User: The target is large ribosomal subunit protein uL22, and the binder is a nanobody of 117 residues.

Target sequence: MTARIDDTAAEENPRAVARARFVRVTPMKARRVVELIKGRSASEALAVLQFAPQAASGPVSKVLASAVANAENNLSLDPDTLWVHRAYVDEGPTLKRFRPRAQGRAYRIRKRTSHITVEVESRPKKVASKSKSQKGSAR

Starting nanobody: QVQLQESGGGLVQPGGSLRLSCAASGSISSDYLMGWYRQAPGKQREPVAISISAGLTLYAEPVKGRFTISRDNAQNKVYLQMNSLKPEDTAVYYCWLLERGGKEPSWGQGTQVTVSS

Computed backbone of the complex, before any changes:
Amino acid sequence: MTARIDDTAAEENPRAVARARFVRVTPMKARRVVELIKGRSASEALAVLQFAPQAASGPVSKVLASAVANAENNLSLDPDTLWVHRAYVDEGPTLKRFRPRAQGRAYRIRKRTSHITVEVESRPKKVASKSKSQKGSAR
Amino acid sequence: QVQLQESGGGLVQPGGSLRLSCAASGSISSDYLMGWYRQAPGKQREPVAISISAGLTLYAEPVKGRFTISRDNAQNKVYLQMNSLKPEDTAVYYCWLLERGGKEPSWGQGTQVTVSS
Repeated sequence: MTARIDDTAAEENPRAVARARFVRVTPMKARRVVELIKGRSASEALAVLQFAPQAASGPVSKVLASAVANAENNLSLDPDTLWVHRAYVDEGPTLKRFRPRAQGRAYRIRKRTSHITVEVESRPKKVASKSKSQKGSAR
Repeated sequence: QVQLQESGGGLVQPGGSLRLSCAASGSISSDYLMGWYRQAPGKQREPVAISISAGLTLYAEPVKGRFTISRDNAQNKVYLQMNSLKPEDTAVYYCWLLERGGKEPSWGQGTQVTVSS
């Protein structure tokens, strides 16, 4: 007996998430890009990312597109209703690597990575429900 | 349905300045993003400057420090002050606008900027 999933819709709006781990971009650069998309619709965010010149824009755009695809493919959500609900960057492994002995020179470690997470949420418009398809009725 | 009108382009000598202006008209019903792109002969259209929100702007590297974008939300206008112009700034400059929730930006017709002796 499979429980009826309909009765478990206690959650407000449906959400889908995507992550990319070990992205070769520094967390600070990735966070600057992520700030550009917080609170925007998915389509607006994708457009803004096309115009952002930072190296992290490609990776962030891919994660956002994946979150949209997950929402569409797995939850049958309309991409036009999706909004960026959460977007954040965690520091991936690097940094703690010590340093050689003689630190007189600026030793640079280019292996910083980031973990990028984007979650989208469907916010239905409620305006044009298709519960009434017959005769447009009176104008 | 948004219409964009650029002005201020022209011919200028290297080191000179120009100020581009773009006015948006038509049915604009919500917050929007505005900015400038340019297309040099034989190249793809590239970003120049964008105003994302109050005080948040982005500039392409070749123009940082020389160009300044500003915006008049009351008149739905955006400006691009271009200083210290170089021959490589020669291009058609396009204004663009994306309304919140919109799928595709609106583009202006473009204004020619030519930097040459």

Where is the site?

Advisor: It spans helical residues of the target, including Leu36, Ser43, Glu44, Ala47, Val48, Gln50, Phe51 and Asp80, loop residues such as Arg40, Ser41 and Ala52, and Trp83 on a strand. Numbering runs sequentially along each chain, without an antibody scheme. All structures and binding changes here are computed by a model, not measured.

User: What does I50R/W96I do to the starting nanobody?

Advisor: Ile50 is in CDR2 and Trp96 in CDR3, with no known contacts because the start cannot be placed reliably on the target. The pair is expected to hurt. The variant has no reliable placement either, so contacts offer no explanation, and the start remains the working design.

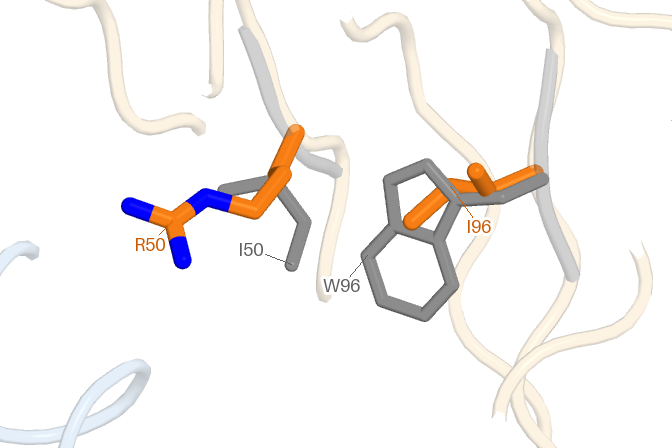
An overlay shows I50R/W96I with no target residue near enough to draw; close-ups use gray for old side chains, orange for new and blue for the target. In every panel, a dashed line is a polar contact in that particular model; only those that persist from model to model count as bonds in the text.

User: What about L98F?

Advisor: Leu98, in CDR3, likewise has no defined partners. This is a predicted gain and becomes the working design. The nanobody now settles into place, with Phe98 against the target's Ser43, Glu44 and Ala47. A broad ring probably covers this shallow stretch of helix better than leucine can.

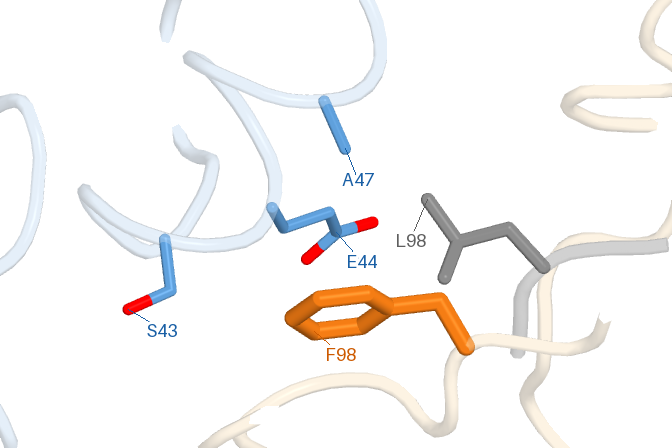
L98F is shown with target Ser43, Glu44 and Ala47.

User: And L33R?

Advisor: Leu33, in CDR1, rests against the target's Glu44. The predicted loss is large, and the complex no longer has a dependable arrangement. Arginine could in principle pair with glutamate, but leucine's compact, nonpolar shape seems to matter more.

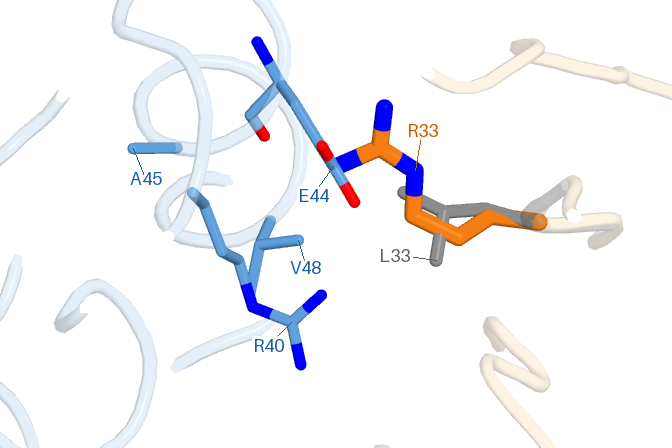
An overlay shows L33R with target Arg40, Glu44, Ala45 and Val48.

User: How does L33Q compare?

Advisor: It replaces the same leucine beside the target's Glu44 with an uncharged amide. This too is expected to hurt badly, leaving the docking uncertain. Charge alone therefore seems not to be the trouble, since both polar replacements give up hydrophobic packing. Leu33 stays.

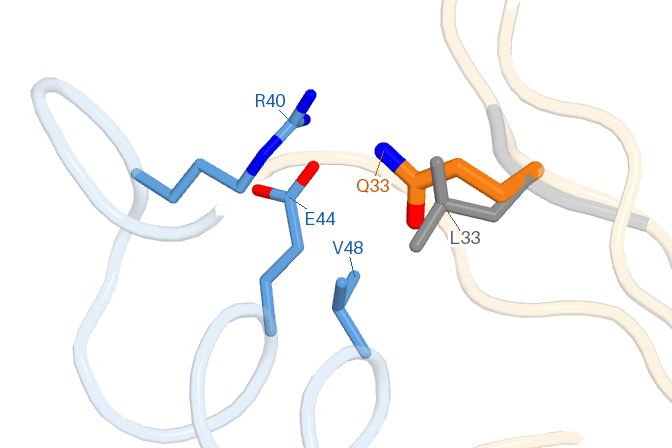
An overlay shows L33Q with target Arg40, Glu44 and Val48.

User: What happens with L58S?

Advisor: Leu58, in CDR2, lies against the target's Leu36 and Phe51. The model predicts a large loss and cannot position the variant with confidence. Small, polar serine would probably leave that greasy patch uncovered.

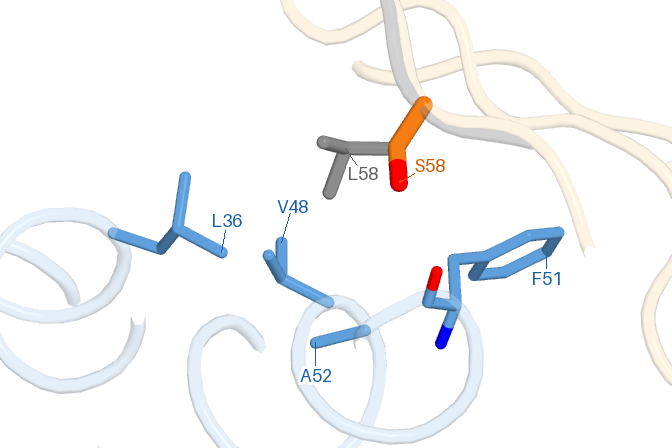
An overlay shows L58S with target Leu36, Val48, Phe51 and Ala52.

User: And Y59H, next door?

Advisor: Tyr59, also in CDR2, only grazes the target's Phe51. The substitution is expected to help and joins the working design. His59 grazes Phe51 just as lightly, so the contacts do not explain the gain.

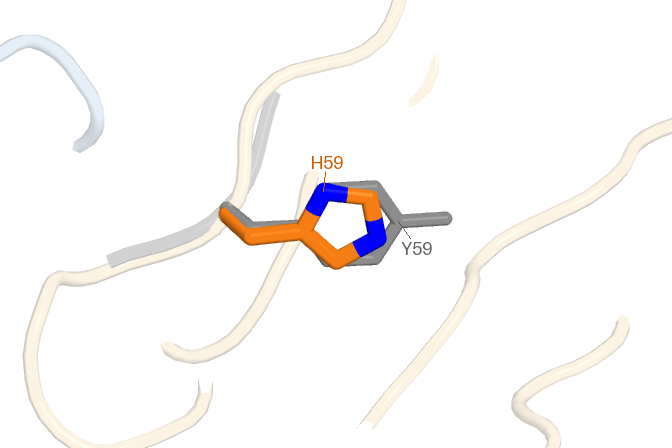
Y59H is shown with no target residue near enough to draw.

User: What does S29P/R100H do?

Advisor: Ser29, in CDR1, has no lasting contact with the target, while Arg100, in CDR3, leans on the target's Trp83. Together the substitutions give a predicted gain, and both are carried forward. Pro29 still makes no stable contact, but His100 packs against and hydrogen-bonds to the target's Glu44. The binder's Trp96 also gains contact with target Phe51, and its Gly102 backbone bonds to target Ser41. The shorter histidine may seat CDR3 better, and proline may stiffen CDR1, but their contributions cannot be separated.

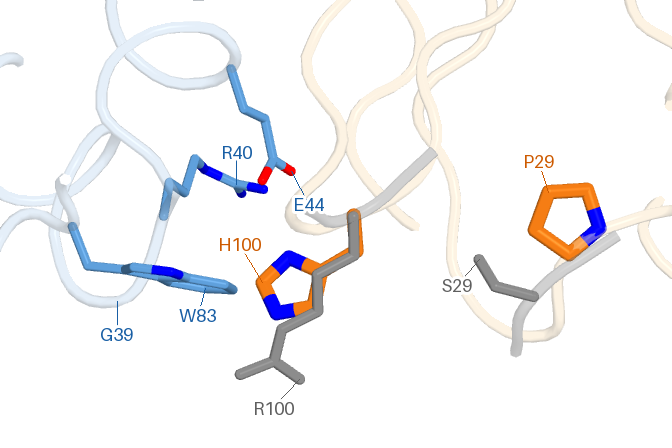
S29P/R100H is shown with target Gly39, Arg40, Glu44 and Trp83.

User: How about F98Y/K103Y?

Advisor: In CDR3, Phe98 covers the target's Ser43, Glu44 and Ala47, and Lys103 rests on its Asp80. The result is a predicted loss, so neither is kept. Both tyrosines retain those partners, and the binder's His100 adds contact with target Trp83. The contacts leave the loss unexplained, though burying a hydroxyl or removing a positive charge near aspartate could be costly.

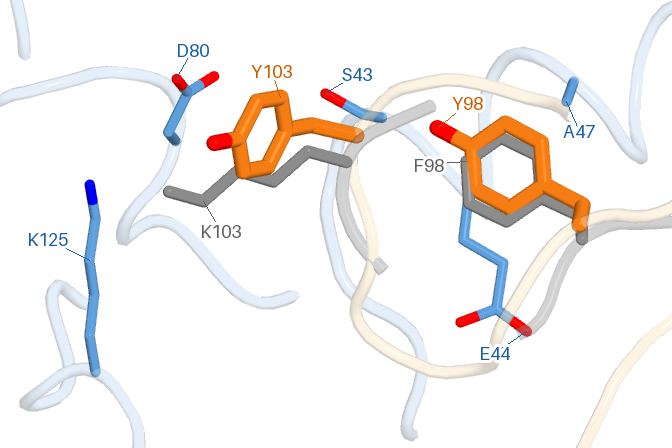
F98Y/K103Y is shown with target Ser43, Glu44, Ala47, Asp80 and Lys125.

User: What about I52W?

Advisor: Ile52, in CDR2, brushes the target's Leu36, Arg40 and Val48. Tryptophan here is expected to hurt. It packs more fully against Leu36 and Val48, but its bulk may disturb the surrounding fit, so added contact need not be an advantage.

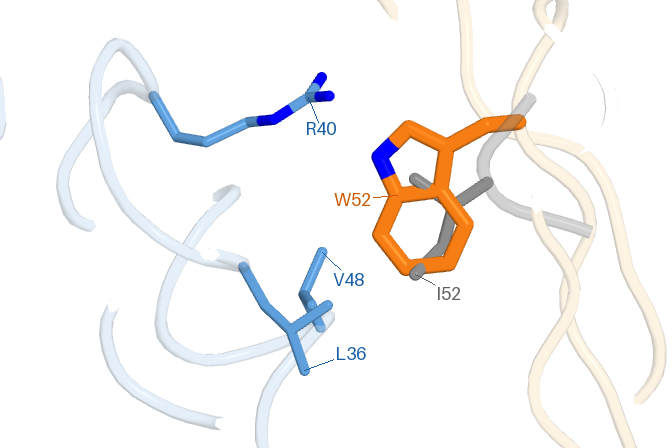
I52W is shown with target Leu36, Arg40 and Val48.

User: And I52Q?

Advisor: This replaces the same isoleucine, lightly touching the target's Leu36, Arg40 and Val48. A large loss is predicted. Gln52 hydrogen-bonds to Arg40 but no longer touches the two hydrophobic residues. Taken with tryptophan, this suggests that a modest nonpolar side chain suits the position, and Ile52 stays.

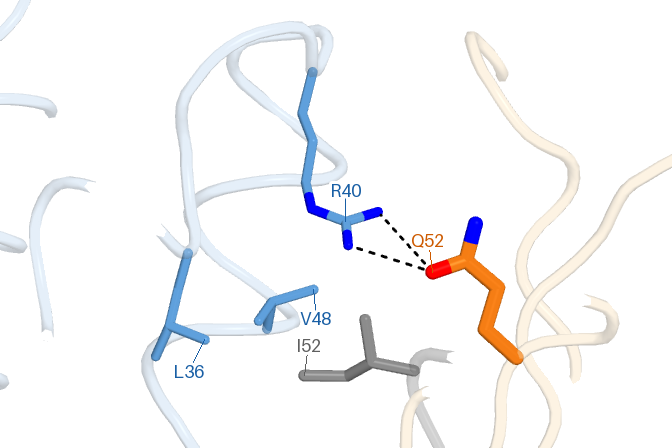
I52Q is shown with target Leu36, Arg40 and Val48.

User: What does K103N do?

Advisor: Lys103 sits against the target's Asp80. Predicted binding is essentially unchanged, and the working design keeps lysine. Asn103 preserves the packing and adds a hydrogen bond to the Asp80 backbone. A positive charge seems dispensable here, perhaps because the new bond compensates.

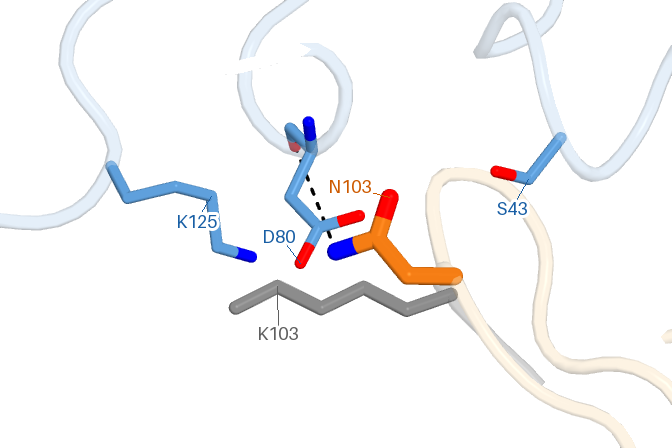
K103N is shown with target Ser43, Asp80 and Lys125.

User: What happens with L58P/H100D?

Advisor: In the working design, Leu58 contacts the target's Leu36, Phe51 and Ala52, and His100 packs against and bonds to its Glu44. The pair is expected to hurt severely, and no reliable complex emerges. Proline may distort CDR2 and uncover the hydrophobic patch, while aspartate may repel Glu44. Either could be responsible.

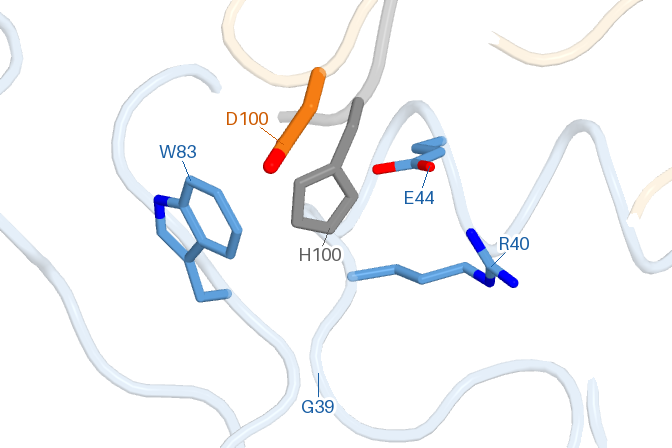
An overlay shows H100D with target Gly39, Arg40, Glu44 and Trp83.

User: How about L56K/G102Y?

Advisor: Leu56, in CDR2, just reaches the target's Leu36, and Gly102, in CDR3, bonds through its backbone to the target's Ser41. These bring a large predicted loss. Lys56 has no persistent contact, and Tyr102 merely skims target Ser43. The Ser41 bond goes, as does one from the binder's Gly101 backbone to target Glu44, although His100 gains contact with target Trp83. The loop may need glycine's flexibility to lie close, but the lysine could also contribute.

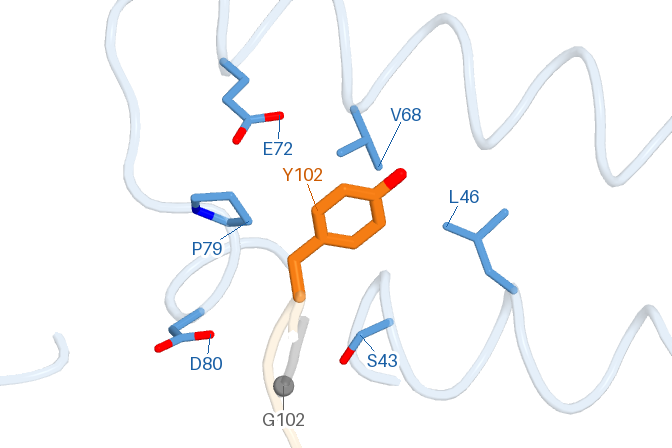
An overlay shows G102Y with target Ser43, Leu46, Val68, Glu72, Pro79 and Asp80.

User: And L58Y/G102M?

Advisor: Leu58 covers the target's Leu36, Phe51 and Ala52, and Gly102 supplies the backbone bond to its Ser41. The predicted loss is again large, with no trustworthy placement. Tyrosine may be too bulky for leucine's spot, and methionine may crowd the CDR3 turn, though the pair does not isolate either effect.

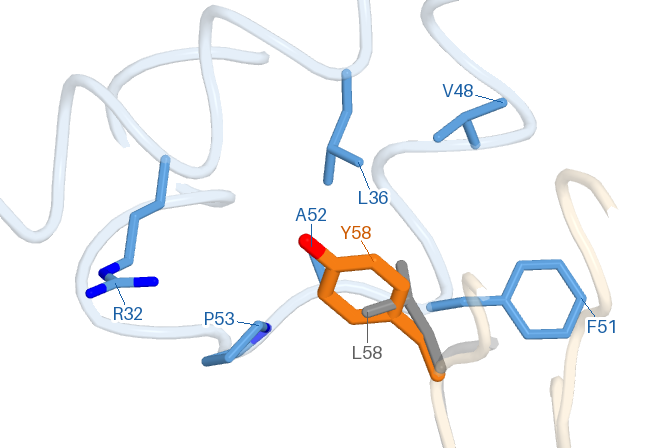
An overlay shows L58Y with target Arg32, Leu36, Val48, Phe51, Ala52 and Pro53.

User: What does F98L/H100R do?

Advisor: It restores two starting residues, replacing Phe98 on the target's Ser43, Glu44 and Ala47, and His100 on Glu44. This is expected to hurt greatly. Leu98 reaches only Ser43, and the binder's Gly101 and Gly102 both lose their backbone bonds. Arg100 forms a salt bridge with Glu44, and the binder's Ile52 gains packing on target Val48, but these apparently cannot make up for a less closely seated CDR3.

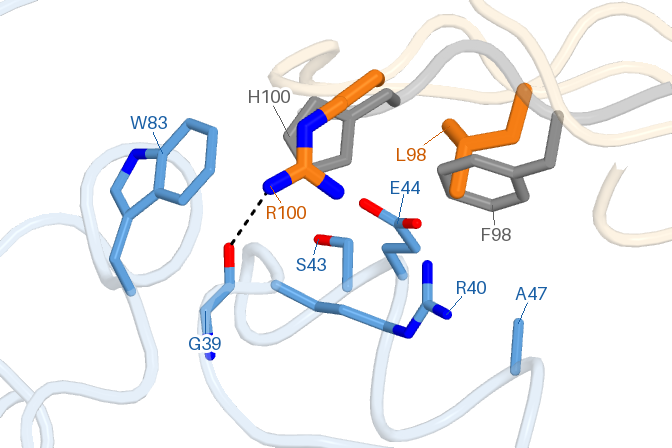
F98L/H100R is shown with target Gly39, Arg40, Ser43, Glu44, Ala47 and Trp83.

User: What about E99H/K103N?

Advisor: Glu99, in CDR3, makes only glancing contact with the target's Glu44, and Lys103 rests on its Asp80. The model predicts a large loss and leaves the binder's position uncertain. Since K103N alone changes little, suspicion falls on E99H, by itself or in combination. Glu99 may support the loop's shape, as its slight contact explains little.

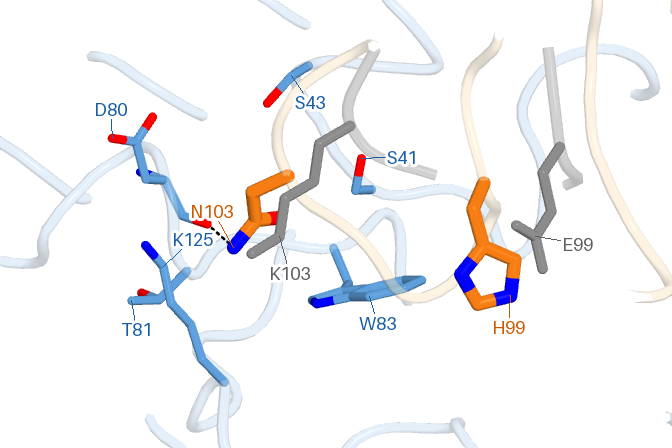
E99H/K103N is shown with target Ser41, Ser43, Asp80, Thr81, Trp83 and Lys125.

User: How does F98R/K103P fare?

Advisor: Phe98 spans the target's Ser43, Glu44 and Ala47, while Lys103 meets its Asp80. The combination is expected to hurt substantially. Arg98 hydrogen-bonds to Ser43 and packs on Ser43 and Glu44 but misses Ala47, and Pro103 has no stable partner. The binder's Gly102 also loses its bond to target Ser41, and its Leu58 loses target Ala52. Removing the ring and constraining the backbone may each unsettle the fit.

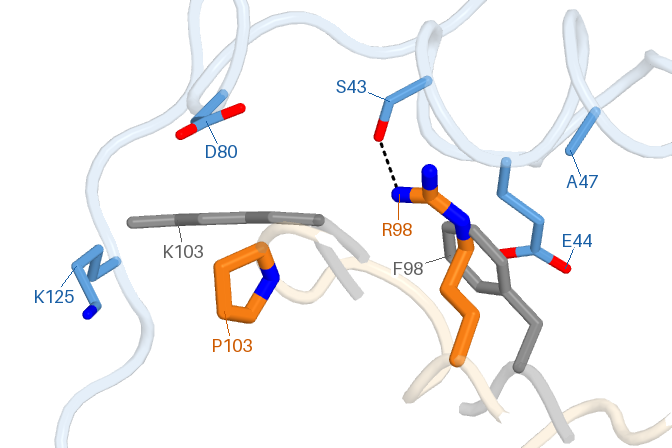
F98R/K103P is shown with target Ser43, Glu44, Ala47, Asp80 and Lys125.

User: And I50M?

Advisor: Ile50, in CDR2, packs against the target's Phe51. Methionine gives a predicted loss and is not kept. Met50 touches both Val48 and Phe51 on the target, but the binder's Leu58 loses target Ala52. The longer, more flexible chain may nudge its neighbors out of position.

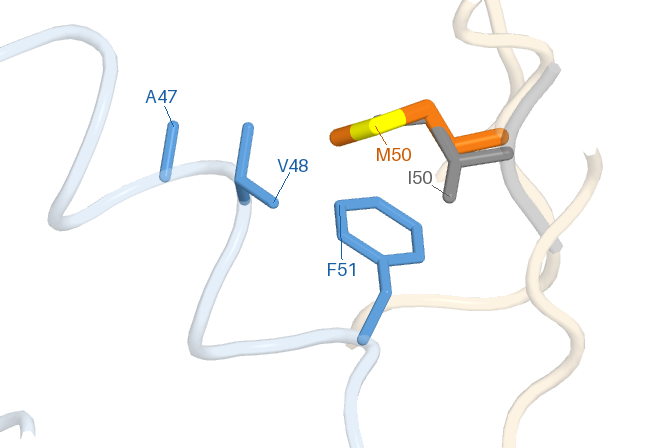
I50M is shown with target Ala47, Val48 and Phe51.

User: Which design is best overall?

Advisor: The working design carrying S29P/Y59H/L98F/R100H. Its predicted binding is far better than the start's, and its interface is modelled with confidence.

Final sequence: QVQLQESGGGLVQPGGSLRLSCAASGSIPSDYLMGWYRQAPGKQREPVAISISAGLTLHAEPVKGRFTISRDNAQNKVYLQMNSLKPEDTAVYYCWLFEHGGKEPSWGQGTQVTVSS

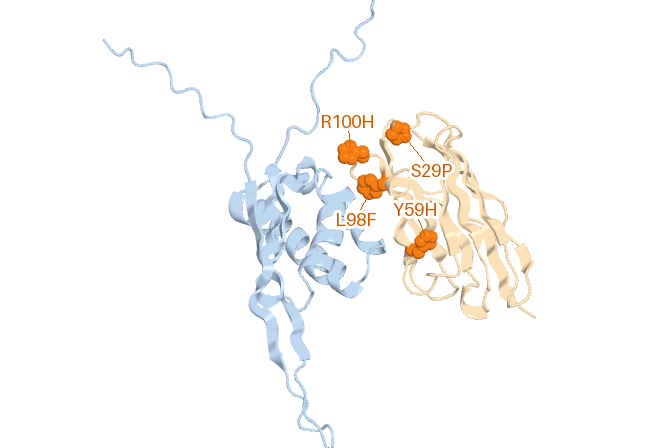
The final complex shows the target in pale blue, the binder in pale orange and side chains differing from the start as orange spheres.

User: What does this target want from a binder?

Advisor: The predictions favor nonpolar cover around the target's Phe51. The binder's Ile50 packs there, as do Leu58, which also reaches target Leu36 and Ala52, and Trp96, which reaches target Ala47. Framework residues Tyr37 and Pro47 contact Phe51 and Gln50, the tyrosine through a hydrogen bond to the latter, though neither is varied here. Medium-sized aliphatic side chains look best at binder positions 33, 50, 52 and 58.

Along the target's Ser41 to Ala47, the predictions favor a closely seated CDR3: phenylalanine at 98, histidine at 100 bonding to Glu44, and glycines at 101 and 102 whose backbones bond to Glu44 and Ser41. Position 103, beside target Asp80, accepts lysine or asparagine. Pro29 and His59 belong to predicted gains without a clear contact role.

The predictions argue against polar replacements at 33, 52 and 58, a longer chain at 50 and extra bulk at 52. Less certainly, because the evidence comes from paired substitutions, they disfavor an acid at 100, large side chains at 102 and replacing Glu99. A new hydrogen bond or salt bridge is not expected to pay for lost packing and backbone bonds at this site.